Scientist: The target is a bacterial polymerase beta nucleotidyltransferase domain-containing protein: MTEEVLESIAQRIARAFQPEKVILFGSYASGMPTPDSDVDILVIMETALRPPERDLIVSDLFRPRPCPMDILVYTPQEVQEQLRKRDPFIAEVLRTGRVLYAQK

The starting binder is a nanobody: EVQLVESGGGLVQAGDSLRLSCTASGRTSDIPTMAWFRQAPGKEREFVSVIYVRTGIPDYADSVRGRFSISADSAKNTVYLQMNSLKPEDTAVYYCAVSSRYLVNRPHRPENYDHWGQGTQVTVSS

Computed backbone of the complex, before any changes:
Amino acid sequence: MTEEVLESIAQRIARAFQPEKVILFGSYASGMPTPDSDVDILVIMETALRPPERDLIVSDLFRPRPCPMDILVYTPQEVQEQLRKRDPFIAEVLRTGRVLYAQK
Amino acid sequence: EVQLVESGGGLVQAGDSLRLSCTASGRTSDIPTMAWFRQAPGKEREFVSVIYVRTGIPDYADSVRGRFSISADSAKNTVYLQMNSLKPEDTAVYYCAVSSRYLVNRPHRPENYDHWGQGTQVTVSS
């Protein structure tokens, strides 16, 4: 997996959804991926779509998928709620993830 | 370039139904989002409905929810707006619009749409 492919994925998400942030996390962010690793991505964006609908829209954008990938979509409010509840997963992604795209 | 052709408008009475269609042609391979807007005389263009054409997920303005139904035939690059229980306040020119972006957060804003049709008149008499 090259930096060019990661950047291409982030730019495709950015162009399609205009998200607040796209964050790479997991083994590709830490620099220790294995052959079985997925590209793990958190997309933070405002949406009225319910979680199953978000999954359908993401699958539609990546048809076909360029690589094995796992894309999670949270709204900014959902992120803040998880942080308020002290959820360790979201806090770790925000602390150690690589921001591939941020809206200005 | 993308071209949009609306059809199905006309003059009907309150309580009647109409079905509008919009067909996209040209460079259509990257169009995930199609929508209907309308504009009454002396008013701003307002959002009616949107559909994410390959998934079939719809959304509606509150003023038409429960009365209007949007659907898509993605193989034909066509969307339909079934308008039931029509009211005189539904009288407007109805415009089809498309976006290369999904617009999952801002489908109601006309400035987010890349291409527009010429419009079809719907007139609902009381």

How does it sit?

Colleague: Its CDR2 lies against the target helix carrying L56, I57 and D60. CDR3 reaches that helix too, along with target A16 to Q18 and M45 to L49. Numbering is sequential along each chain, with no antibody scheme. All the structures, gains, losses and neutral effects here are computed estimates, not measurements.

Scientist: What does the candidate T55L+P107R do?

Colleague: Binder T55 in CDR2 touches target L56, while P107 in CDR3 has no stable contact. The predicted effect is positive, so this becomes the parent sequence for further mutations. L55 spans target L56, I57 and D60, although binder I57 loses target L56 and I57. Leucine plausibly covers the helix better, but neither mutation can be credited alone.

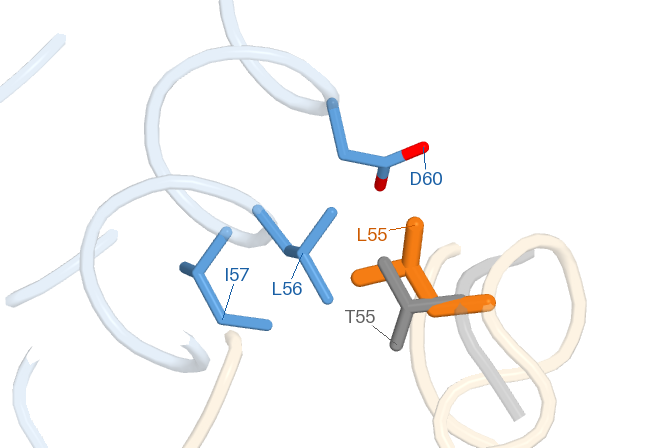
T55L beside target L56, I57 and D60, with the old side chain gray, the new one orange and target residues blue. Each close-up shows one of several predicted models, with close polar atoms joined by dashes; the text goes by what most predictions agree on, which may be fewer bonds.

Scientist: And N105Y, in CDR3?

Colleague: N105 rests against target E46. The candidate is far inferior by the score. Tyrosine keeps that contact and binder Y52 gains target L49, but binder R54 loses packing against target D60, and binder Y102 loses packing against A16 and its hydrogen bond to the L61 backbone. The bulky ring may shift the interface.

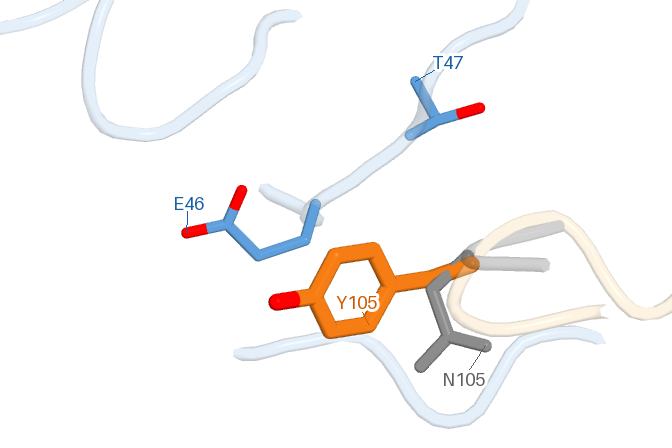
N105Y beside target E46 and T47.

Scientist: What about R54M+Y102F?

Colleague: R54 in CDR2 makes a salt bridge with target D60 and touches R63. Y102 in CDR3 nestles among target A16, F17, I57, D60 and L61, hydrogen bonding to D60 and the backbones of A16 and L61. The predicted effect is strongly negative, and no reliable pose emerges. Removing two polar partners of D60 could explain it, though this candidate cannot separate them.

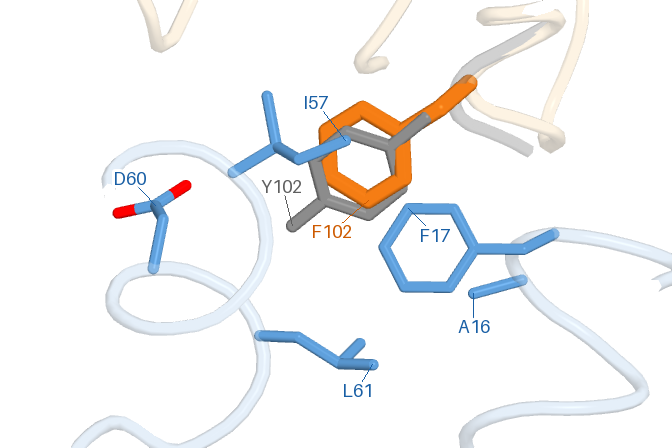
Y102F among target A16, F17, I57, D60 and L61.

Scientist: Suppose that tyrosine alone changes, with Y102L?

Colleague: That is far inferior by the score, and the binder cannot be placed with confidence. Leucine has neither the ring nor the hydroxyl, so greasiness alone seems insufficient here.

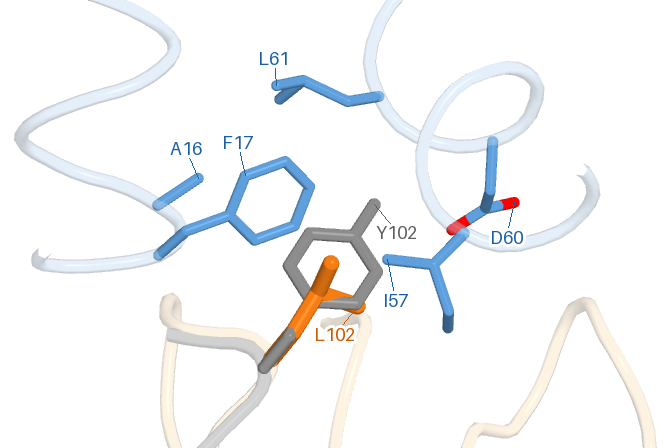
Y102L laid onto the parent sequence's pose, with target A16, F17, I57, D60 and L61.

Scientist: And Y102F by itself, at the same site?

Colleague: Its predicted effect is strongly negative. Phenylalanine keeps the packing and the backbone bond to target A16, but loses the hydrogen bonds to D60 and the L61 backbone. This suggests that the hydroxyl matters even when the ring is in place.

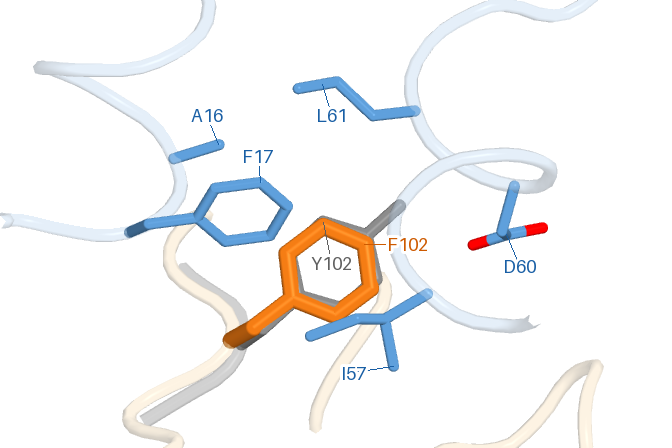
Y102F with target A16, F17, I57, D60 and L61.

Scientist: How does V104L fare?

Colleague: In the parent sequence, this CDR3 valine contacts target M45, T47 and L49, with a backbone hydrogen bond to T47. The candidate is inferior by the score. Leucine keeps M45 and reaches target F17 and I57, but gives up T47 and L49. The longer side chain may fit poorly against that loop.

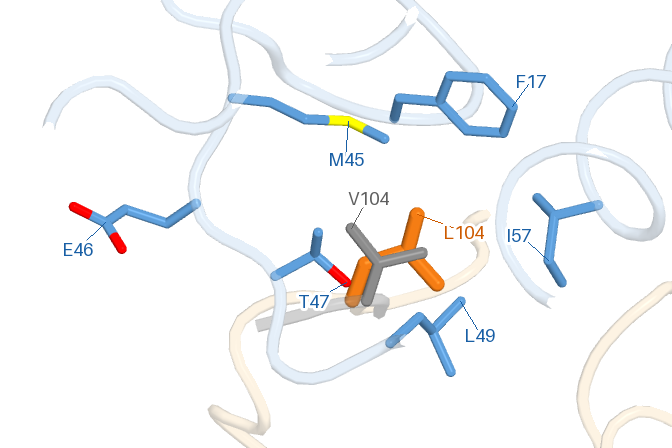
V104L amid target F17, M45, T47, L49 and I57.

Scientist: What happens with R54K?

Colleague: R54 pairs with target D60, close to the like-charged R63. Lysine has a large negative predicted effect and leaves the pose uncertain. Positive charge is apparently not enough; arginine's reach and flat, hydrogen-bonding guanidinium group may be what suit this spot.

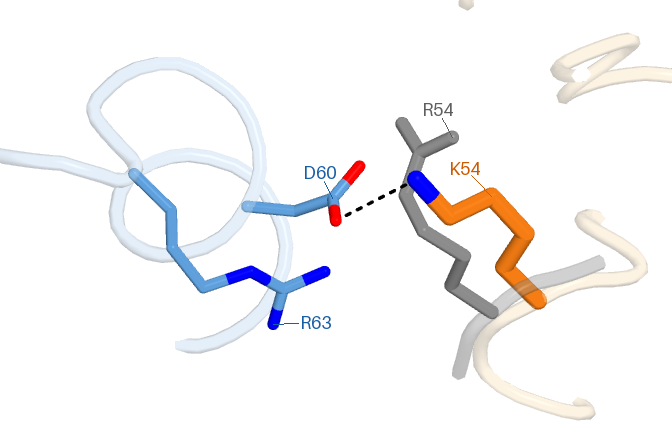
R54K near target D60 and R63.

Scientist: And Y52F, in CDR2?

Colleague: Y52 leans on target I57. This candidate is superior by the score and becomes the parent sequence. F52 retains that contact and adds target L49. Both neighbours are hydrophobic, so they probably favor a ring without a polar hydroxyl.

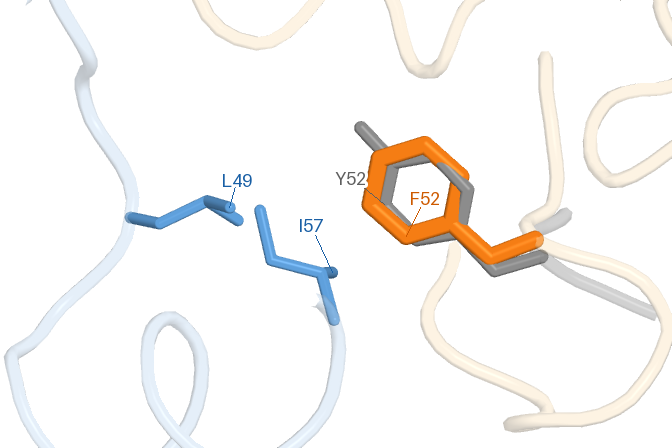
Y52F beside target L49 and I57.

Scientist: With F52 in place, what does V104L do?

Colleague: Valine still meets target M45, T47 and L49, and the predicted effect of replacing it is negative. This time leucine preserves M45, L49 and the backbone bond while adding target F17 and I57. It loses packing against T47, which hints that local fit counts for more than extra contacts.

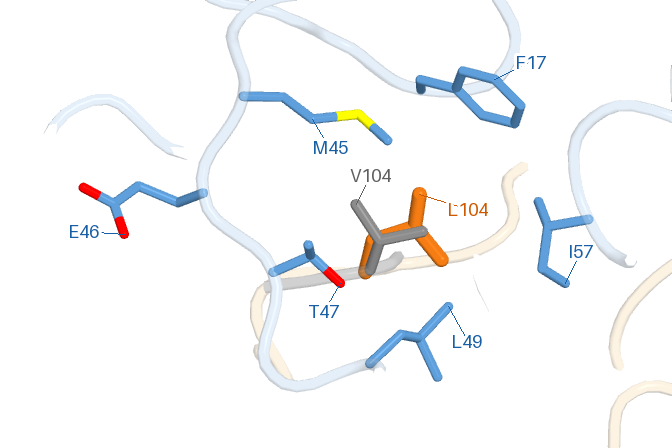
V104L with target F17, M45, T47, L49 and I57.

Scientist: What about V104L+E111S?

Colleague: V104 starts with those same neighbours, while E111 in CDR3 has no lasting target contact. By the score, the pair is far inferior. Leucine again trades packing against target T47 for F17, and S111 stays unengaged. The drop exceeds that of V104L alone, implying a cost from E111S that the contacts do not clearly explain.

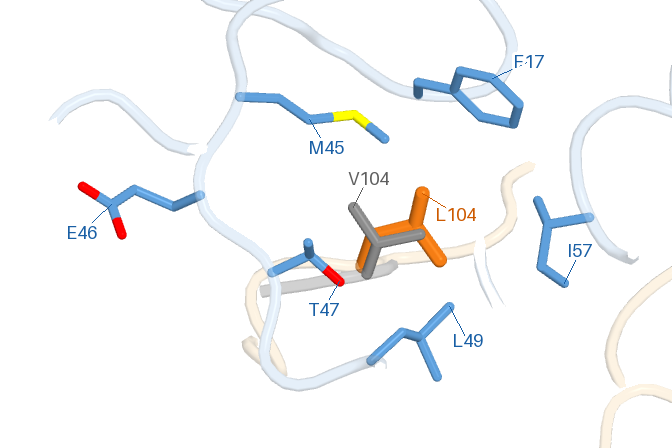
V104L near target F17, M45, T47 and L49.

Scientist: How about F52L+L55F?

Colleague: F52 touches target L49 and I57, and L55 lies across target L56, I57 and D60. The predicted effect is strongly negative. L52 only grazes target I57, while F55 keeps leucine's partners. Binder R54 also loses packing against target R63, and Y102 its bond to the target L61 backbone. Redistributing the bulk may unsettle CDR2, with either mutation or both responsible.

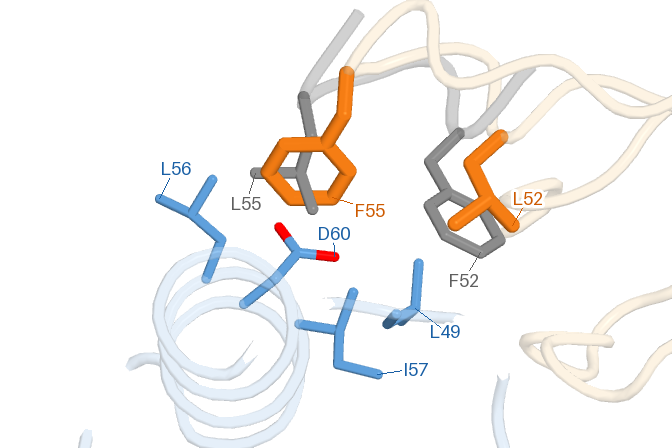
F52L+L55F against target L49, L56, I57 and D60.

Scientist: And I57V+R107P on the binder?

Colleague: Binder I57 in CDR2 touches target E53, while R107 has no steady partner. This candidate is far inferior by the score. V57 still meets E53 and P107 makes no stable contact, but binder R106 loses target A48. Restoring proline might constrain CDR3, though the shorter valine could also contribute.

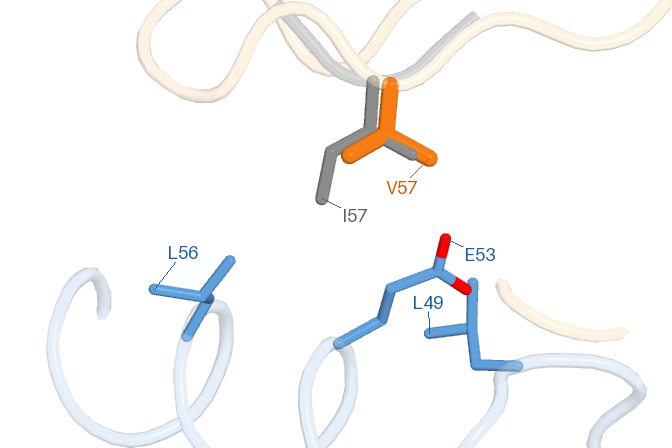
Binder I57V near target L49, E53 and L56.

Scientist: What does R101I change?

Colleague: R101 in CDR3 lies against target Q18 and hydrogen bonds to it. The predicted effect is neutral, and the parent sequence keeps arginine. Isoleucine holds the contact without the hydrogen bond, so that bond seems to contribute little.

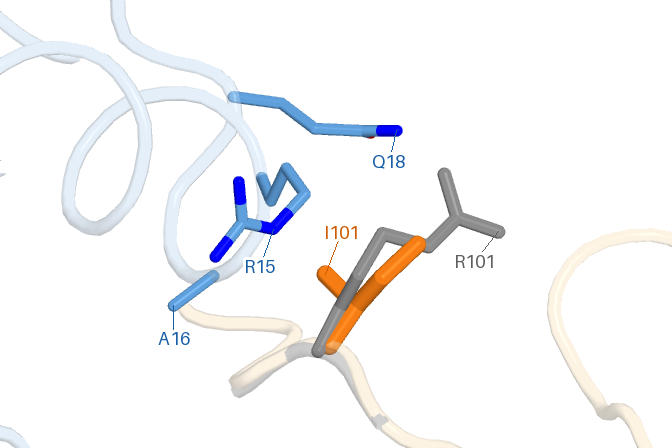
R101I beside target R15, A16 and Q18.

Scientist: And Y113V, further along CDR3?

Colleague: Y113 has no persistent target contact. The candidate is about level by the score and is not carried forward. V113 is likewise unengaged. Binder I57 gains target L56, and R106 moves from target A48 to E46, while R101 loses its Q18 bond and V104 its T47 packing. These shifts may cancel out.

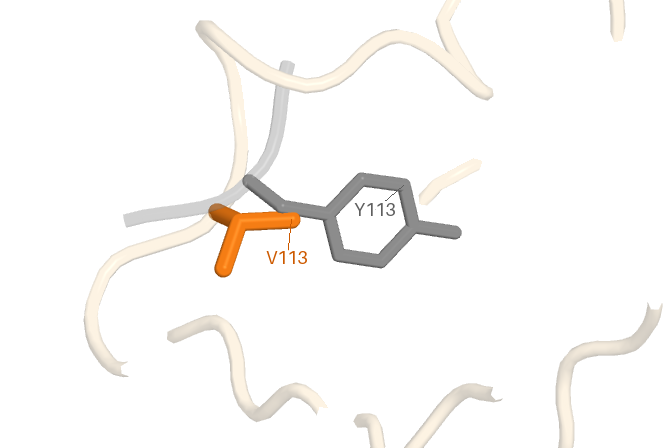
Y113V, with no target residue close enough to draw.

Scientist: What about L55E+I57V in CDR2?

Colleague: L55 covers target L56, I57 and D60, and binder I57 meets target E53. The predicted effect is strongly negative, with no dependable pose. Glutamate would bring a negative charge to a hydrophobic patch flanked by acidic E53 and D60. That is a plausible cause, but I57V is never tested alone.

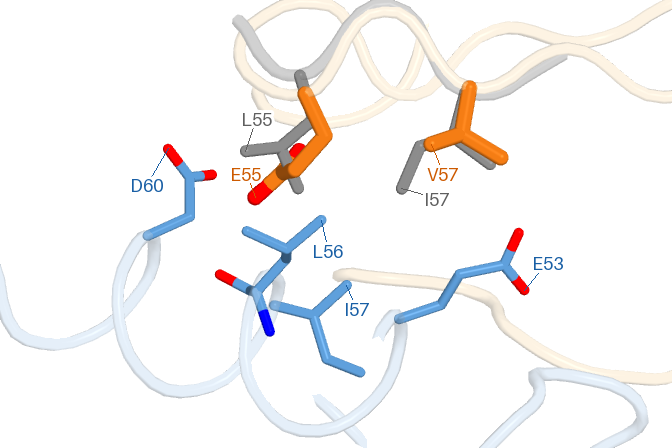
L55E+I57V laid onto the parent sequence's pose, with target E53, L56, I57 and D60.

Scientist: How does N112S fare?

Colleague: N112 in CDR3 makes no steady contact with the target. The candidate is superior by the score and becomes the parent sequence. Serine makes none either, but binder N105 gains a hydrogen bond to the target E46 backbone and binder I57 regains target L56, while R106 loses target A48. The benefit is probably indirect, perhaps through loop shape.

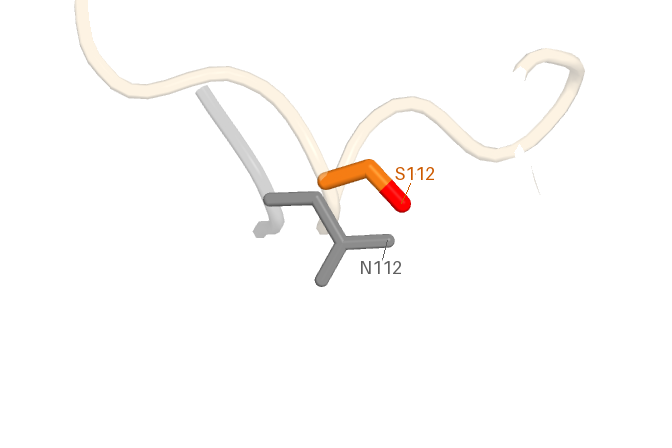
N112S, with no target residue near enough to show.

Scientist: And V104L with S112 present?

Colleague: V104 again starts against target M45, T47 and L49. The predicted effect is strongly negative. Leucine keeps the backbone bond but exchanges T47 packing for F17. Binder I57 also loses target L56, and Y102 its bond to the target L61 backbone. Every V104L candidate loses T47 packing, consistent with a site shaped for valine.

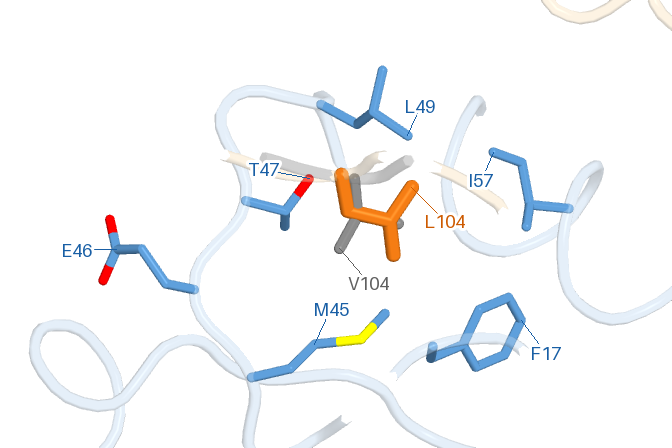
V104L among target F17, M45, T47, L49 and I57.

Scientist: Which design is best overall?

Colleague: It carries Y52F+T55L+P107R+N112S, is far superior to the start by the score, and has a confidently predicted interface. Its sequence is: EVQLVESGGGLVQAGDSLRLSCTASGRTSDIPTMAWFRQAPGKEREFVSVIFVRLGIPDYADSVRGRFSISADSAKNTVYLQMNSLKPEDTAVYYCAVSSRYLVNRRHRPESYDHWGQGTQVTVSS

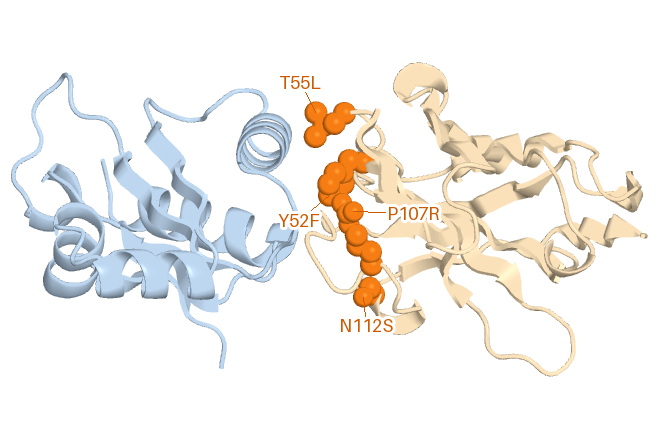
The whole final complex, with the target pale blue, the binder pale orange and the side chains changed by Y52F+T55L+P107R+N112S as orange spheres.

Scientist: So what does this target want from a binder?

Colleague: The predictions favor specific polar partners for target D60: arginine at binder position 54, and tyrosine at 102, with both its ring and its hydroxyl. Beside them, they favor hydrophobic F52, L55 and I57 over the target's L49, L56 and I57. Against the target's M45 to L49 stretch, they prefer compact valine at 104 and asparagine at 105. Position 101 tolerates isoleucine. S112 appears to help indirectly, whereas R107 is supported only in combination with L55.

They argue against lysine at 54, phenylalanine or leucine at 102, leucine at 104 and tyrosine at 105. Paired mutations also suggest, less certainly, avoiding a smaller residue at 52 and an acidic or aromatic one at 55.